A binder for this site on the two-component response regulator from the Rhizobium/Agrobacterium group had to cover an exposed hydrophobic patch while accommodating the acidic side chains beside it. One helix supplied both kinds of surface, with loops alongside, and burying a carboxylate without a polar partner is generally costly. All structures and binding outcomes described here were computed predictions, not measurements.

Target sequence: MNVLVLEDDVLLAMDVEDYLIEQGHQVVGPFARIPQALAAIREGRIDGAILDLNLNGELSFPVIEALQERGIPLIVCSGYAELPELKATLAGLPLIAKPWNPQKMSMLMDEHFPALPERRAASN

Starting nanobody sequence: QLQLVESGGGLVQAGGSLRLSCTASGSARSMGWFRQGPGKEREFVAVILYGSGVIYYVDSVKGRFTISRDNAKNTLYLQMNSLKSEDTAVYYCAAKSRDSFGEFYWGKGTRVTVSS

In silico complex, binder last:
């Protein structure tokens, strides 16, 4: 699966990339800045996205909106301190609190990112 | 367990150049350089991401520092040009290995002192 990553914290970007590769995904990015992520969305095939909400004070809503317009599933990484003013805008989006862990990320990806996009060969 | 050994630090005059090396004891995923100046917290300097090969630099070193990697030698380099007094720090090599989420392997560091 081609997963776009938008994260300006280099240690977190290294962790997310490493995790995705270990799970058998291909990483688009990681990007530290919004314009680069937007360009990749316009030019590439993106199957899902993992986004930091706050990129050194710049909020990633333009990227969120671009992904939603294309029906691309996304997960937002957030510090809890950001929530009061943003609750309505973030409502209904899959959120993961920082610092995230592999188990929680795996659960959110299984729930929101289809493997093919959305079908397995067999269902339960 | 991945071990990292830095070398190439020293005393240099402002405007001068140094090249740091970091040799890993085995295959590493993403690798990078961090530094800790006097009385400061450790900060990111440069990294090469494993999967994408993307390179990041902190803004203060862009155009002056170049990170590179020789995978055959398990060695990471940092070419530091146009050095300034604010570049004075202990420089640490950092790396991830397979299945090391949230954890980084760190070298012991190599000291760089930039005198005016």
């Amino acid at each position: 699966m081609n997963v776009l990553v938008l994260e300006d914290d280099v240690l977190l970007a290294m962790d997310v990339e490493d995790y995705l590769i270990e799970q058998g995904h291909q990483v688009v990015g990681p990007f530290a800045r919004i314009p680069q992520a937007l360009a990749a969305i316009r030019e590439g095939r993106i199957d899902g996205a993992i986004l930091d909400l706050n990129l050194n004070g710049e909020l990633s809503f333009p990227v969120i909106e671009a992904l939603q317009e294309r029906g691309i599933p996304l997960i937002v990484c957030s510090g809890y301190a950001e929530l009061p003013e943003l609750k309505a805008t973030l409502a209904g989006l899959p959120l993961i609190a920082k610092p995230w862990n592999p188990q929680k990320m795996s659960m959110l990806m299984d729930e929101h990112f289809p493997a093919l996009p959305e079908r397995r060969a067999a269902s339960n | 367990q991945l071990q990292l050994v830095e070398s190439g630090g020293g005393l240099v005059q402002a405007g001068g150049s140094l090249r740091l090396s970091c040799t890993a004891s085995g295959s590493a995923r993403s690798m990078g350089w961090f530094r800790q100046g006097p009385g400061k917290e450790r900060e990111f300097v440069a990294v090469i991401l494993y999967g994408s090969g993307v390179i990041y630099y902190v803004d203060s070193v862009k155009g002056r520092f170049t990170i590179s990697r020789d995978n055959a030698k398990n060695t990471l380099y940092l070419q530091m040009n146009s050095l300034k007094s604010e570049d004075t720090a202990v420089y640490y090599c950092a790396a991830k290995s397979r299945d090391s989420f949230g954890e980084f392997y760190w070298g012991k560091g190599t000291r760089v002192t930039v005198s005016s």

In the starting model, binder F34, F44, V47, L49, Y56 and F104 covered the patch formed by target V10, L11 and M14. Binder residues 50 to 52 hydrogen-bonded to target E17, binder K96 paired with target D15, and binder R29 and R98 with target E22. Each step was compared with the parent sequence, meaning the best design up to that point.

With S30Y and D99S made together, the binder was predicted to bind less strongly. Binder S30 had rested against target M14, and binder D99 had sat near the like charge of target E22. The variant could not be placed reliably, so any relief of repulsion went unseen and neither substitution could be blamed alone.

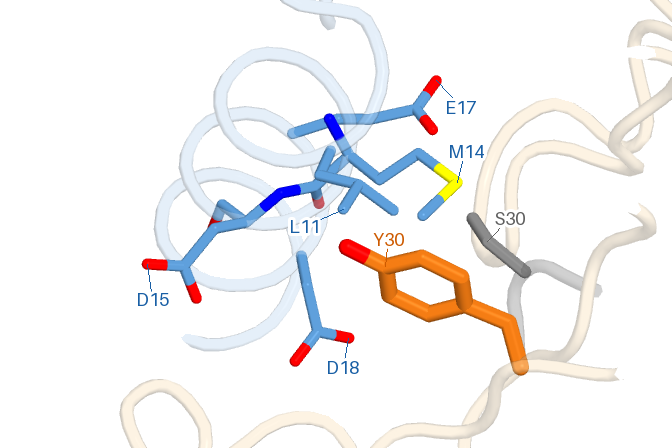
S30Y is shown near target L11, M14, D15, E17 and D18, with the old side chain gray, the new one orange and the target residues blue. Dashes in these pictures mark polar contacts in a single prediction; the discussion ignores those that don't recur across predictions.

When G51D was applied, predicted binding went down. The glycine backbone had hydrogen-bonded to target E17. The variant's position was uncertain, but an aspartate here would plausibly repel that glutamate or strain a turn suited to glycine.

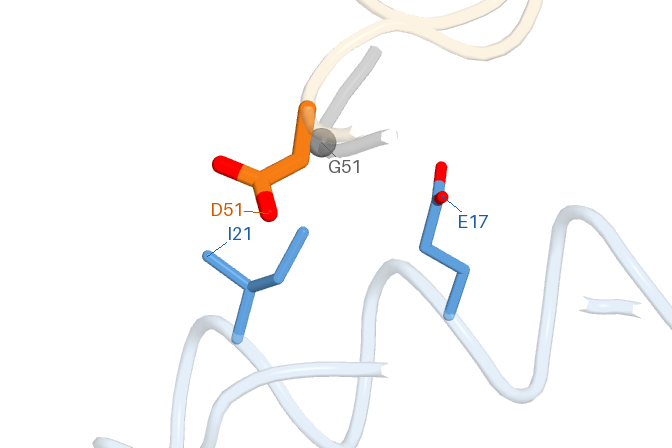
G51D is shown with target E17 and I21.

With F104I installed, the design was modelled as an equivalent binder, and the parent sequence was retained. Phenylalanine had touched target L11 and M14, whereas isoleucine reached only L11, suggesting that the aromatic ring was dispensable.

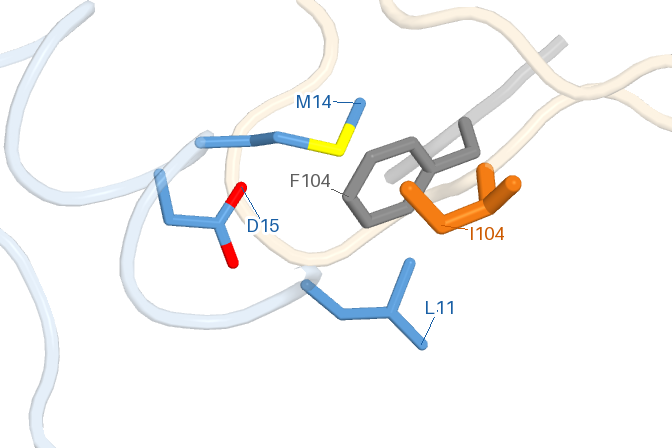
F104I is shown with target L11, M14 and D15.

Edited by G51R, the binder was expected to bind less strongly. No dependable arrangement emerged to show whether the backbone bond to target E17 survived. Since both charges had now fared poorly here, the small size or flexibility of glycine seemed a better explanation than charge alone.

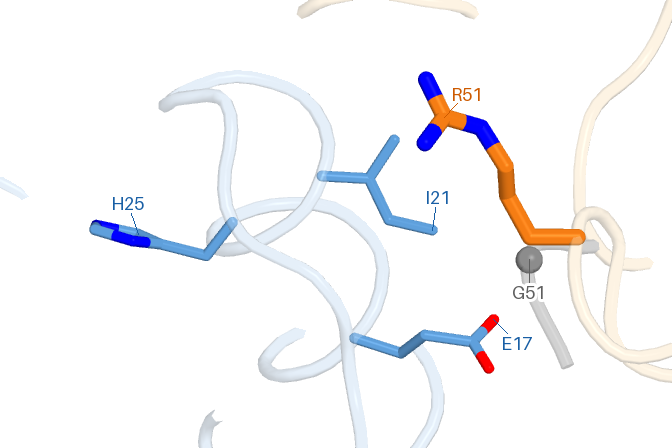
G51R, laid onto the parent's pose, is shown with target E17, I21 and H25.

When F104L was applied, predicted binding went up, and this variant became the parent sequence. Leucine only grazed target L11 and M14, where phenylalanine had packed, and packing elsewhere against target D18, E22 and N101 was lost. The contacts did not explain the gain.

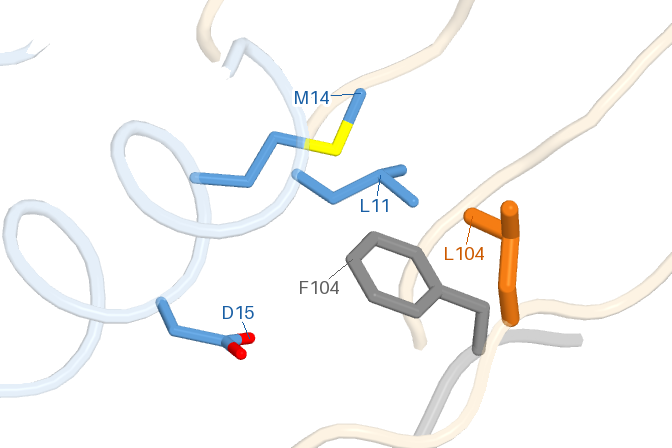
F104L is shown with target L11, M14 and D15.

With R29N installed, the design was predicted to be a far inferior binder. In the new parent, binder R29 had lain against target D18 and E22 and formed salt bridges with both. The variant had no trustworthy placement, but a short, neutral asparagine probably lacked the reach and charge to replace it.

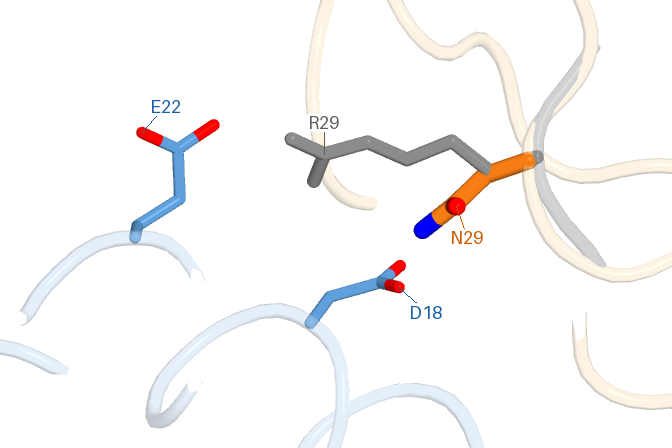
R29N, laid onto the parent's pose, is shown with target D18 and E22.

Carrying S52K, the binder was predicted to bind much less strongly. Serine had hydrogen-bonded to target E17 through both backbone and side chain, and the lysine variant did not settle convincingly on the target. Its length may have disrupted a close fit despite its complementary charge.

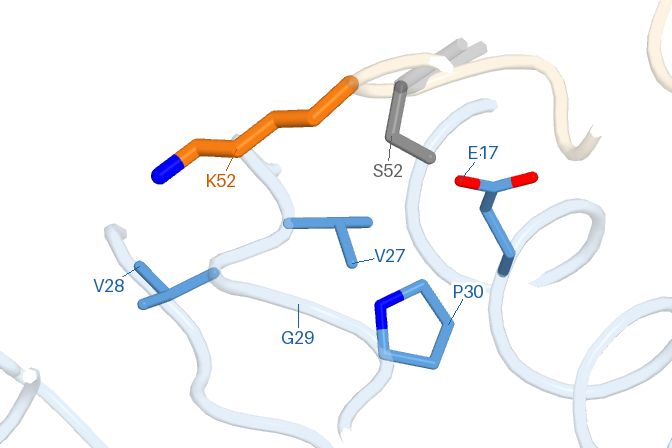
S52K is shown with target E17, V27, V28, G29 and P30.

When V47W was applied, computed binding fell sharply. Valine had nestled against target V10 and M14. The new geometry was uncertain, though the likeliest reading was that an indole did not fit in that space.

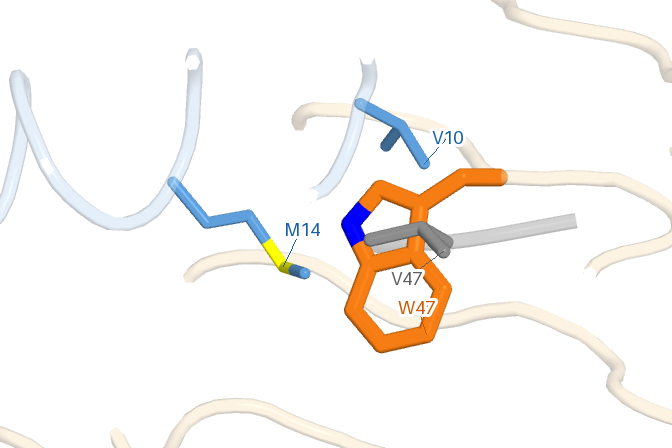
V47W is shown with target V10 and M14.

With Y50R and R98Y installed, the design was modelled as an inferior binder. Binder position 50 exchanged its backbone bond to target E17 for glancing contact with E17 and D18. Binder position 98 lost its salt bridge to target E22 and found no lasting replacement. Either loss could have been responsible.

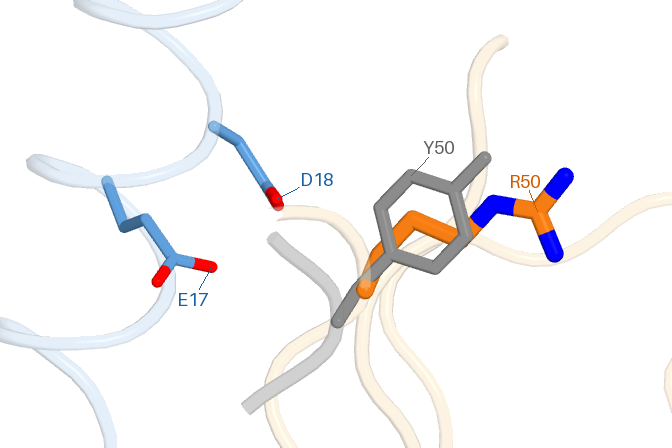
Y50R is shown with target E17 and D18.

Edited by L49F, the binder was predicted to bind more strongly, and the substitution joined F104L in the parent sequence. Phenylalanine kept the leucine's contacts with target M14, E17 and P30 and added A13, apparently filling the space between helix and loop better. Binder R29 and Y50 gained packing against target I21. Binder S30 took up hydrogen bonding to target E17 as binder S52 gave it up.

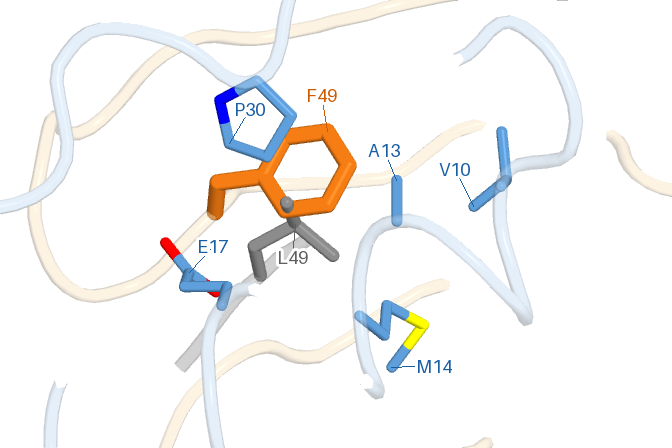
L49F is shown with target V10, A13, M14, E17 and P30.

When V54F and L104W were applied together, predicted binding went down. Binder position 54 moved from target G29 to Q36, while the tryptophan packed against target L11, M14 and D15 and hydrogen-bonded to D15. The fuller contact brought no net benefit, although this step could not separate the two substitutions.

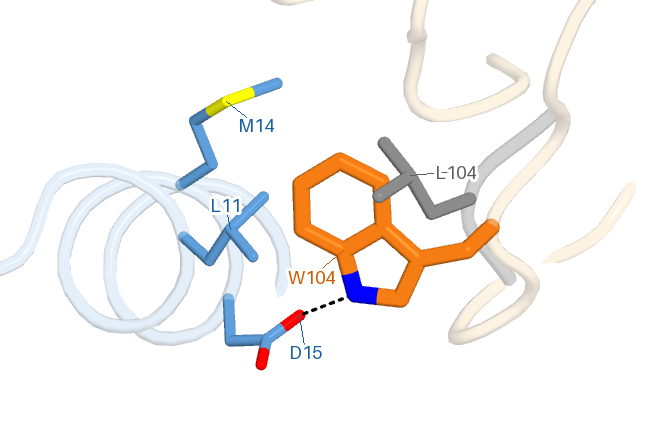
L104W is shown with target L11, M14 and D15.

With Y50V and Y56F installed, the design was predicted to be a far superior binder, and both entered the parent sequence. Binder Y50 had engaged target E17 and I21, but valine made no persistent contact. Binder Y56 had touched target V10 and A32, and phenylalanine extended this to D8, A13, P30 and F31. Removing the hydroxyl may have let the ring settle deeper, though neither substitution was tested alone. Elsewhere, binder V54 reached target F31, and binder R29 left target E22 and gained packing against E17.

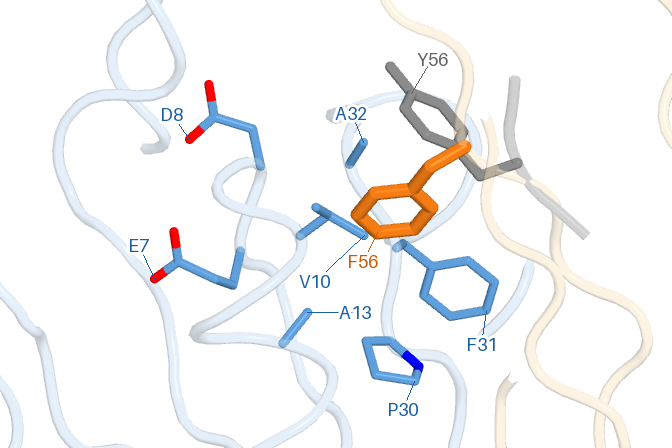
Y56F is shown with target E7, D8, V10, A13, P30, F31 and A32.

Carrying S30R, the binder was expected to bind much less strongly. Arginine kept the serine's contact with target M14 and added salt bridges to E17 and D18. However, the binder shifted, and its F34 came away from target V10 and L11. The new charge pairs seemingly came at the expense of hydrophobic fit.

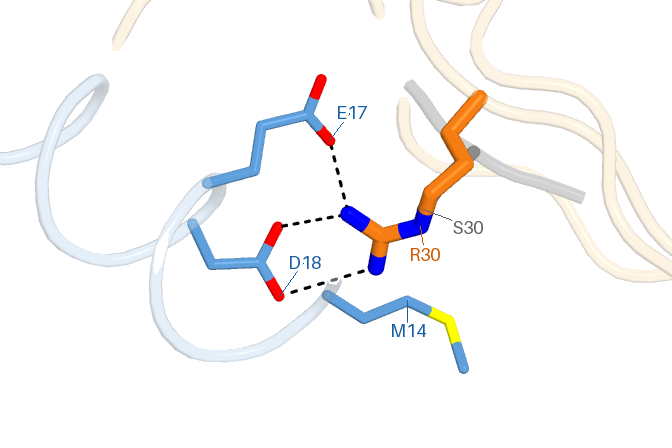
S30R is shown with target M14, E17 and D18.

When D99E was applied, predicted binding stayed about flat, and the parent sequence was kept. Neither acid held a stable contact with the target, consistent with a conservative change outside the interface.

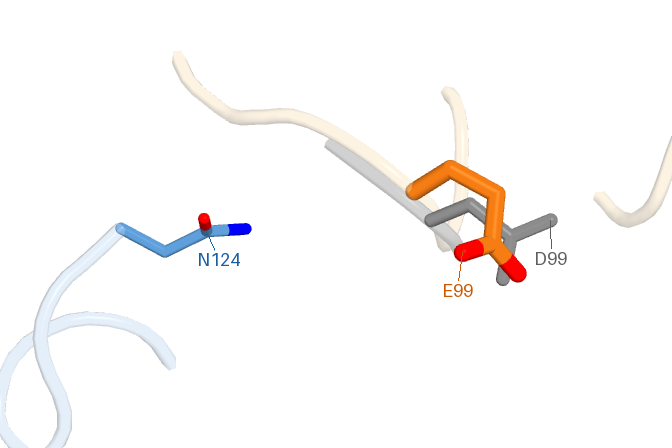
D99E is shown with target N124.

With F101N and L104Y installed, the design was modelled as a far inferior binder. Binder F101 had by then come to lie across target D18, I21 and E22, and asparagine held none of these contacts. Tyrosine replaced the leucine's light touch with packing against target L11, M14 and D15, plus hydrogen bonds to D15 and the L11 backbone. Losing one ring, adding the other, or both could have caused the decline.

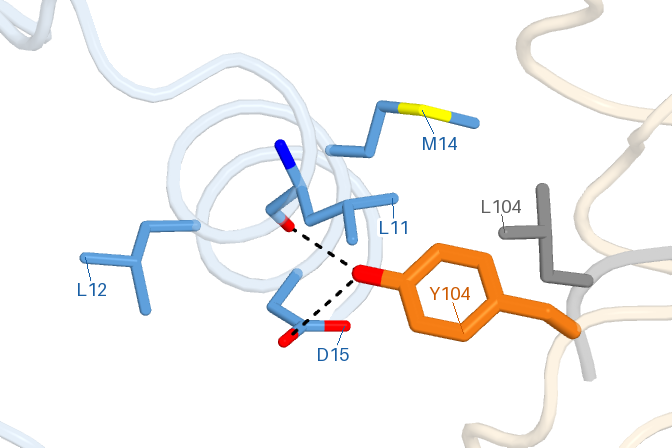
L104Y is shown with target L11, L12, M14 and D15.

Edited by V54Y, the binder was predicted to bind less strongly. Tyrosine added target P30 to the valine's contact with F31, but binder F34 lost target V10 and binder F56 lost target D8. The larger side chain probably disturbed neighbouring packing, a reading compatible with the earlier step containing V54F.

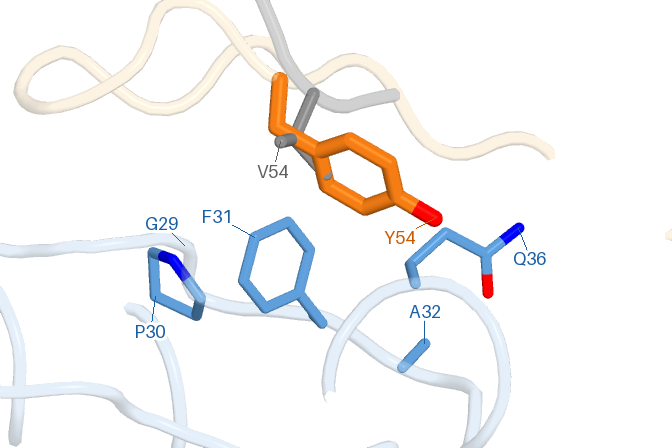
V54Y is shown with target G29, P30, F31, A32 and Q36.

The best design overall carried L49F, Y50V, Y56F and F104L. It was predicted to bind far better than the starting nanobody, with a confidently modelled interface.

Final sequence: QLQLVESGGGLVQAGGSLRLSCTASGSARSMGWFRQGPGKEREFVAVIFVGSGVIFYVDSVKGRFTISRDNAKNTLYLQMNSLKSEDTAVYYCAAKSRDSFGELYWGKGTRVTVSS

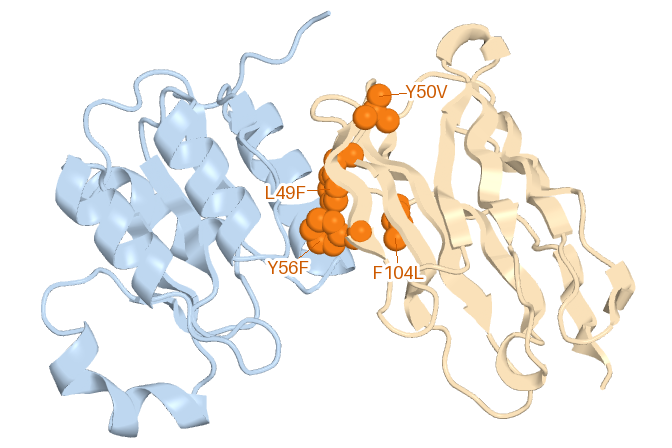
The whole final complex is shown with the target pale blue, the binder pale orange and the side chains that differ from the start as orange spheres.

The predictions favored a closely fitted hydrophobic face. Binder F34, F44 and V47 covered target V10, L11 and M14, while phenylalanines at binder positions 49 and 56 spanned the helix and the loop around target P30. Binder R29 and K96 supplied long, positive partners for target D18 and D15, respectively, and binder F101 lay over target I21. Elsewhere on the binder, the models preferred modest side chains: serine at 30 and 52, glycine at 51, valine at 54 and leucine at 104. They disfavored replacing R29 with a short neutral residue, placing large aromatics at 47 or 54, and adding charge at 30, 51 or 52. Aromatics at 104 also looked unpromising, although tryptophan and tyrosine were tried only alongside other substitutions.